Review of a minibinder series against a GST C-terminal domain protein

The starting design was a helical minibinder of 64 residues, set against a mostly helical surface of a GST C-terminal domain-containing protein from flowering plants (Mesangiospermae). All structures and binding outcomes here were computed, and none was measured experimentally.

Target sequence: MDNYLKQMLDCGRRIWASKGEDQEAAKKEFIECLKVLEGELGEKPYFGGECFGFLDIALILFSCRIYTYEKLSNFSTDEECPKLMEWVKRCKERESVPKALPDALKFYEIAMVVKKRFDLRSNSRIVN

Starting design: MLEDLTIEQLVIIYTFIISDYLGRLIDEETIEELRKALEKYKNDEIDIEELDDKIFEIIDRLQQ

The binder's first helix laid I12, I13, Y14, F16 and I17 across a hydrophobic patch that included target P102, F107, I110 and V114. Further along, binder D20 paired with target R65 and Y69, and binder Y21 met target W16. The third helix covered target R117, F118 and R121, while the N-terminal loop rested near target K106 and I110. Each variant was built on and compared with the best design so far, called the working design.

With I55H, the binder was predicted to hold the target about as tightly as the starting design did. In the third helix, histidine lay against target F118 just as isoleucine had, suggesting that this contact did not require an aliphatic side chain. The mutation was not kept.

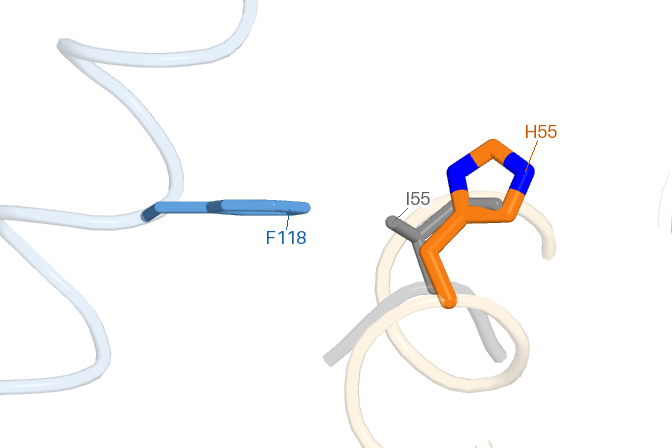
I55H beside target F118, with the old side chain in gray, the new one in orange and the target in blue. These views use one predicted model apiece and draw its polar contacts as dashes; the text goes by what most predictions agree on, which may be fewer bonds.

The complex bearing L5Q was likely no different in predicted strength. Leucine in the binder's N-terminal loop had leaned on target K106 and I110, whereas the polar glutamine only grazed them. That packing apparently contributed little, and leucine stayed.

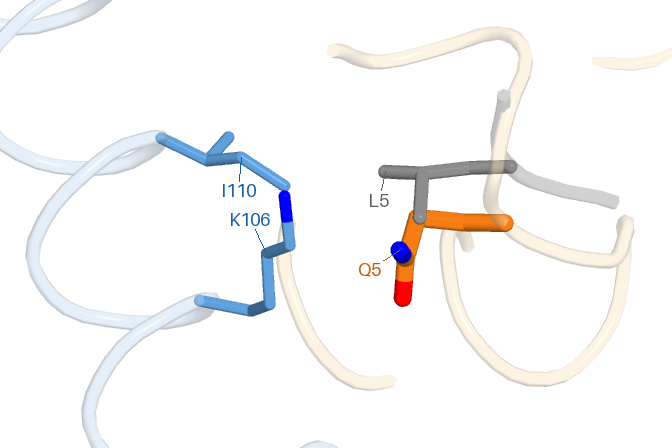
L5Q with target K106 and I110.

The Y21I variant seemed, as modelled, to bind more strongly than the working design. Tyrosine in the first helix had touched target W16, and isoleucine reached both W16 and F118. Binder F56 also gained target V114 and R117, while binder Y14, I48 and I55 lost their respective contacts with target V114, R117 and F118. The smaller hydrophobic side chain may have let the two helices settle differently. Y21I was carried forward.

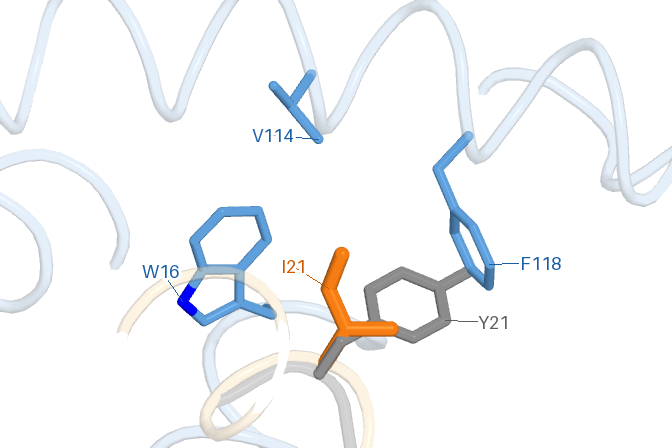
Y21I with target W16, V114 and F118.

The expected effect of L25W was neither stronger nor weaker binding. This loop position rested on target L9 with either side chain, so the large indole found no new partner. Binder I17 picked up target W16 without evident benefit, and the mutation was set aside.

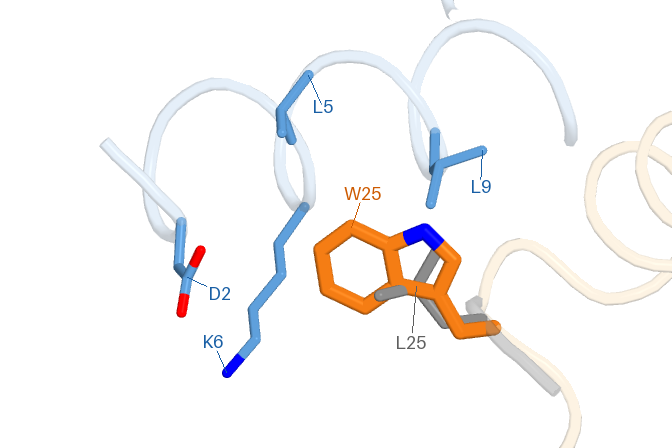
L25W with target D2, L5, K6 and L9.

Following Y14I and G23E together, the binder was predicted to bind far less tightly. Binder Y14 in the first helix had packed against target I110, and G23 in the following loop had only skirted target L9, D10 and R13. The variant could not be placed reliably on the target. Losing the aromatic ring, or putting a charge in place of a flexible glycine, could each have hurt, but the pair did not separate them. Neither was kept.

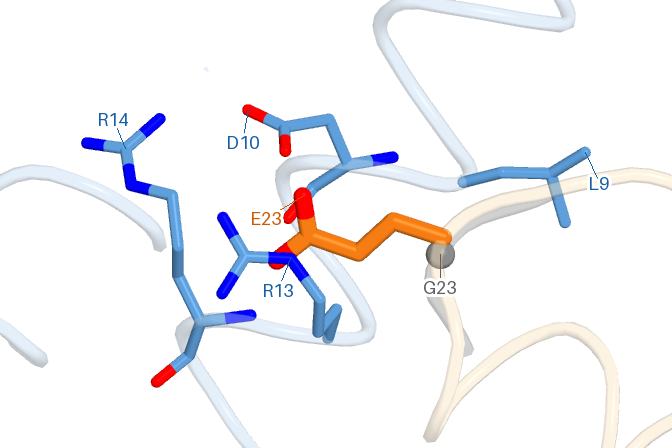
G23E, with the variant laid onto the earlier design's pose, near target L9, D10, R13 and R14.

The complex bearing D20Y was computed to be far looser than with the working design. This first-helix aspartate had formed a salt bridge with target R65 and hydrogen bonds with target W16 and Y69. With tyrosine, no dependable binding arrangement emerged. A bulky neutral ring probably could not replace a compact carboxylate among these hydrogen-bond donors, and D20 was retained.

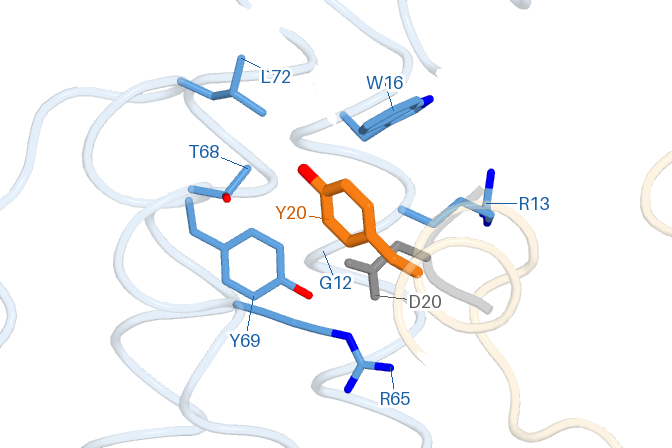
D20Y among target residues including R13, W16, R65 and Y69.

The F16M variant appeared in the prediction to bind about as strongly as the working design. Methionine in the middle of the first helix kept target C64, R65 and F107, exchanged target L61 for P102, and lacked the backbone hydrogen bond to R65. Binder F56 also lost target V114. The ring seemed dispensable, but the swap offered no gain and was dropped.

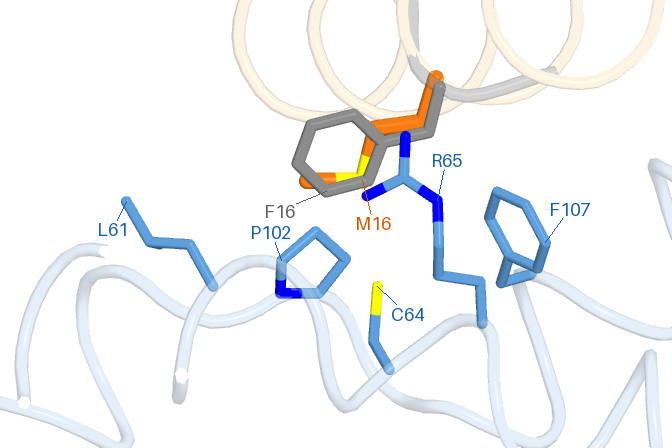
F16M with target L61, C64, R65, P102 and F107.

L22I had no clear effect on predicted binding. At this first-helix position, both isomers merely brushed target R13, which fitted a place outside the main interface. Binder F56 again lost target V114 at no apparent cost. The working design was unchanged.

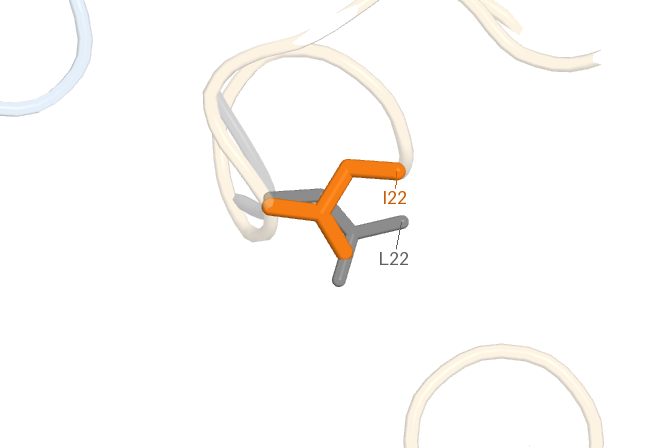
L22I, with no target residue close enough to be drawn.

After F56H, the binder was expected to bind more tightly. Histidine in the third helix preserved the packing on target V114, R117 and F118, and a backbone hydrogen bond replaced the packing on target R121. Binder D53 moved its salt bridge from target R121 to R117, which binder D52 no longer packed against. In the first helix, I17 gained target W16, while D20 lost its hydrogen bond to W16 and packed against target R65. A smaller, more polar ring may have suited the flanking arginines, although so many shifts left the cause uncertain. F56H joined the working design.

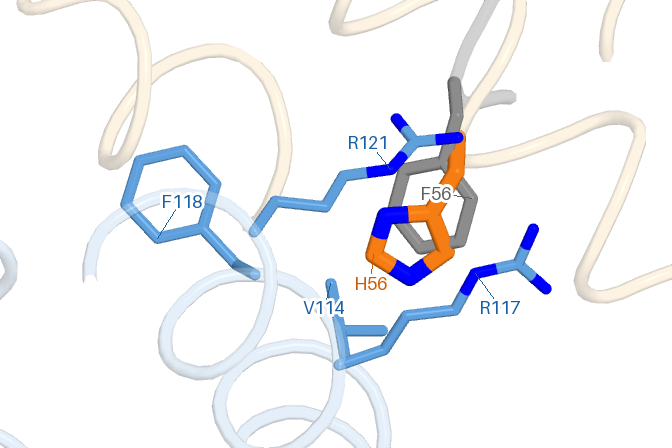
F56H with target V114, R117, F118 and R121.

The complex carrying both Y14W and D53W was predicted to be much looser. Binder Y14 had contacted target I110, and binder D53 had paired with target R117. With the two tryptophans, the binder had no convincing placement. Added bulk on either helix or the lost charge could have been responsible, and both mutations were discarded.

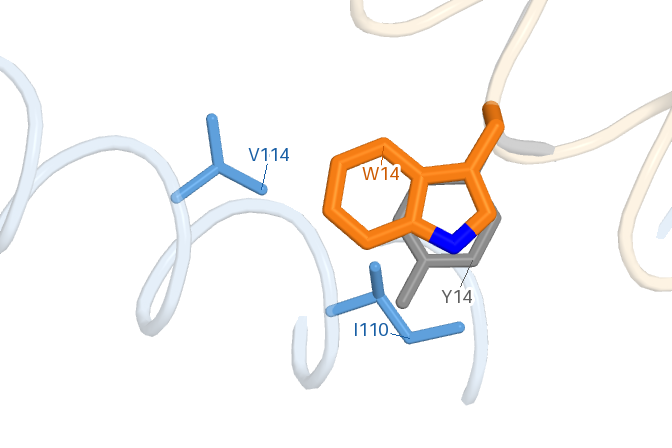
Y14W with target I110 and V114.

The Y14I variant, this time with no second mutation, seemed to bind far less strongly as modelled. Isoleucine hardly reached target I110, where tyrosine had packed. A short, beta-branched side chain was apparently a poor substitute for the ring. This mutation could account for the earlier loss with G23E, though the effect of G23E alone remained unknown. Tyrosine stayed.

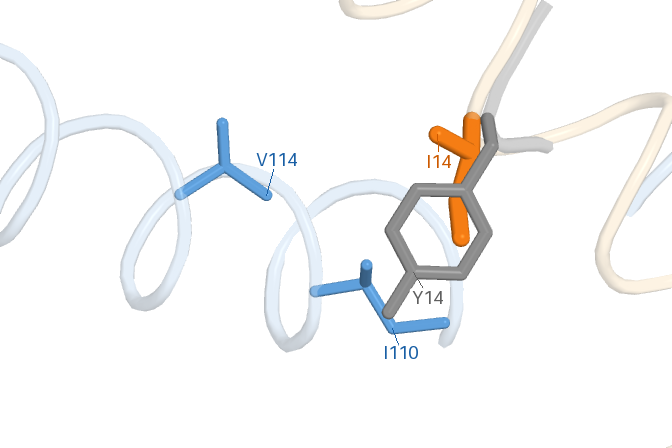
Y14I with target I110 and V114.

The computed effect of I13M with I17A was much weaker binding. Both sat in the first helix. Methionine kept target P102, F107 and I110 and added K106. Binder I17 had spanned target W16, F107, I110, A111 and V114, but alanine reached only A111. Binder Y14 and I21 gained target V114, I21 also met target K115, and binder D20 stopped packing on target Y69. Hollowing out the center of the interface at position 17 was the more plausible cause, although neither mutation was tested alone. Neither was adopted.

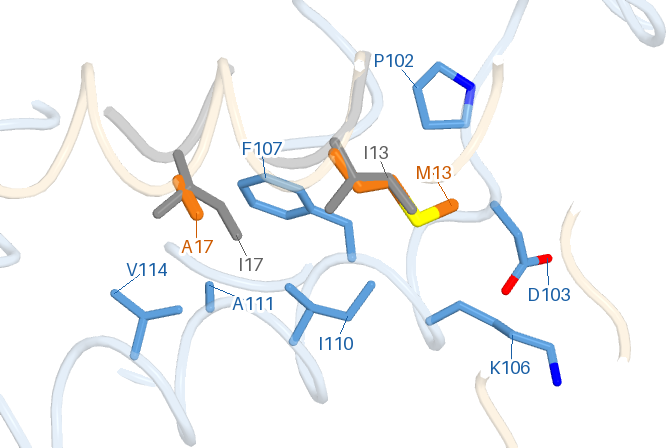
I13M and I17A with target residues including P102, F107, I110, A111 and V114.

Following I13T and H56F, the binder was predicted to bind more tightly than the working design. Threonine held target F107 and I110 but released P102, and the restored phenylalanine again packed on target V114, R117, F118 and R121. Binder Q9 gained hydrogen bonds to the backbone of target P98 and L101, and binder D4 met target K106. The contacts that binder I17, D20 and D53 had gained with histidine disappeared.

Both mutations were carried forward. Because H56F was a reversion, this design differed from the earlier Y21I design only by I13T, which pointed to threonine as the source of the gain over that design. Its smaller size may have let the start of the first helix approach the target backbone. T13 was not tested alongside H56.

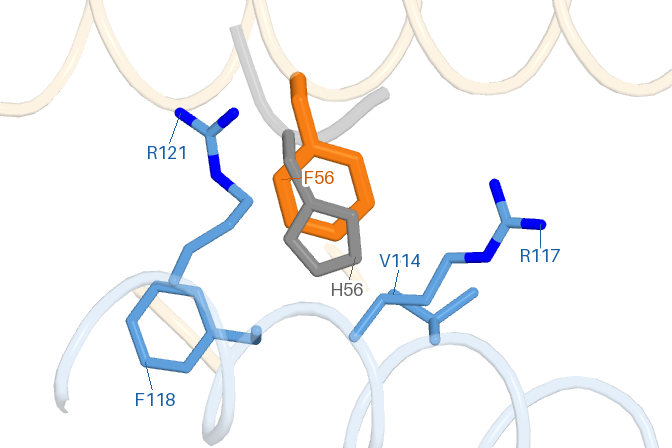
H56F with target V114, R117, F118 and R121.

The modelled complex bearing Y14A was likely looser. Alanine lost target I110 and made no lasting contact of its own. Nearby, binder M1 and T6 formed backbone-mediated hydrogen bonds with target K106 and K99, respectively, binder Q9 reached target A100, and binder D4 left K106. These adjustments may have softened the loss, which was smaller than with isoleucine. Y14 was again retained.

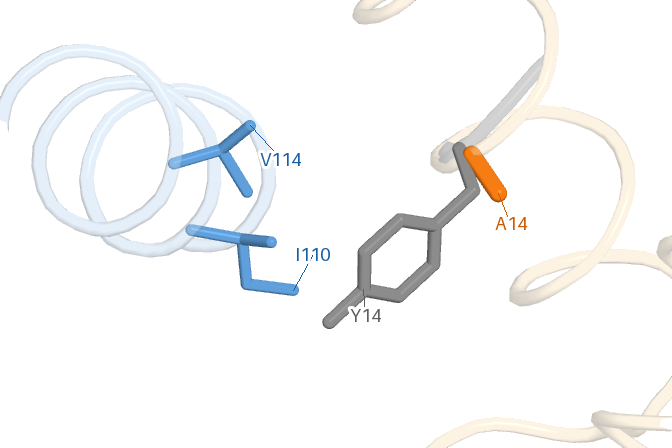
Y14A with target I110 and V114.

The variant combining F16G and D52G appeared to bind more strongly in the prediction. In the first helix, glycine gave up the packing on target L61, C64, R65 and F107 and kept only the backbone hydrogen bond to R65. In the third helix, G52 lost the salt bridge to target R117 and scarcely touched it, but binder D53 took over that pairing. Binder Q63 gained target F118, Q9 gained target A100 while losing its bond to L101, and D4 stopped packing on target K106. The contacts did not readily explain a gain from two glycines, which usually destabilize helices, and neither could be credited alone. Both entered the working design.

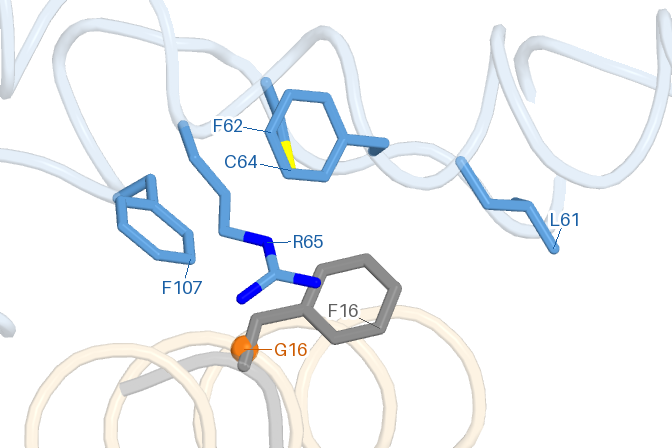
F16G with target L61, F62, C64, R65 and F107.

M1A was expected to make binding neither stronger nor weaker. The binder's terminal methionine had lain on target I110, while alanine made only glancing contact with target K106. As with L5Q, packing from this loop seemed to matter little, and methionine stayed.

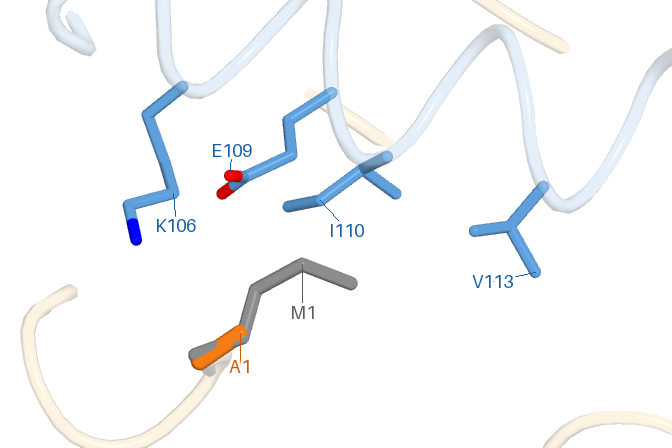
M1A with target K106, E109, I110 and V113.

The best design overall carried I13T, F16G, Y21I and D52G. It was predicted to bind far better than the starting design, and its interface was modelled with confidence.

Final design: MLEDLTIEQLVITYTGIISDILGRLIDEETIEELRKALEKYKNDEIDIEELGDKIFEIIDRLQQ

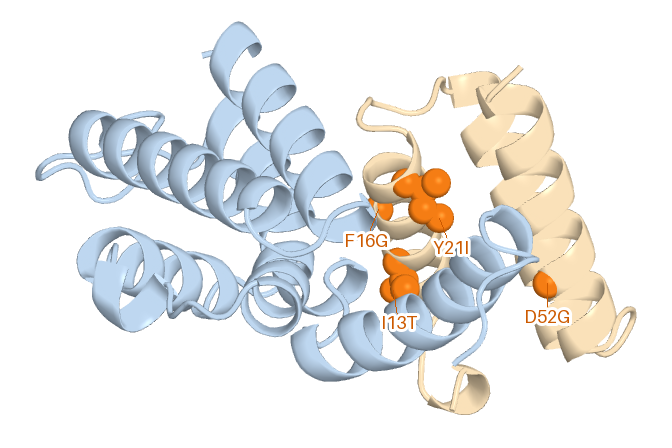
The whole final complex, with the target in pale blue, the binder in pale orange and the side chains that differ from the start as orange spheres.

For this target, the predictions favored a first helix with a substantial hydrophobic side chain at position 17, facing target F107, I110, A111 and V114, and an aspartate at 20 to engage target R65, W16 and Y69. They preferred tyrosine at 14 against target I110, isoleucine over tyrosine at 21 between target W16 and F118, and a small threonine at 13, with binder Q9 reaching the target backbone. On the third helix, the favored designs had a ring at 56 over target V114 and F118, with acidic residues, finally D53 and D60, paired to target R117 and R121. Glycines at 16 and 52 were supported only as a pair, and the substitutions tried at binder positions 1, 5, 22, 25 and 55 made little difference. The predictions argued against shortening Y14 or replacing D20 with a bulky neutral residue and, on the evidence of paired mutations only, against trimming I17 to alanine or placing tryptophans at 14 and 53.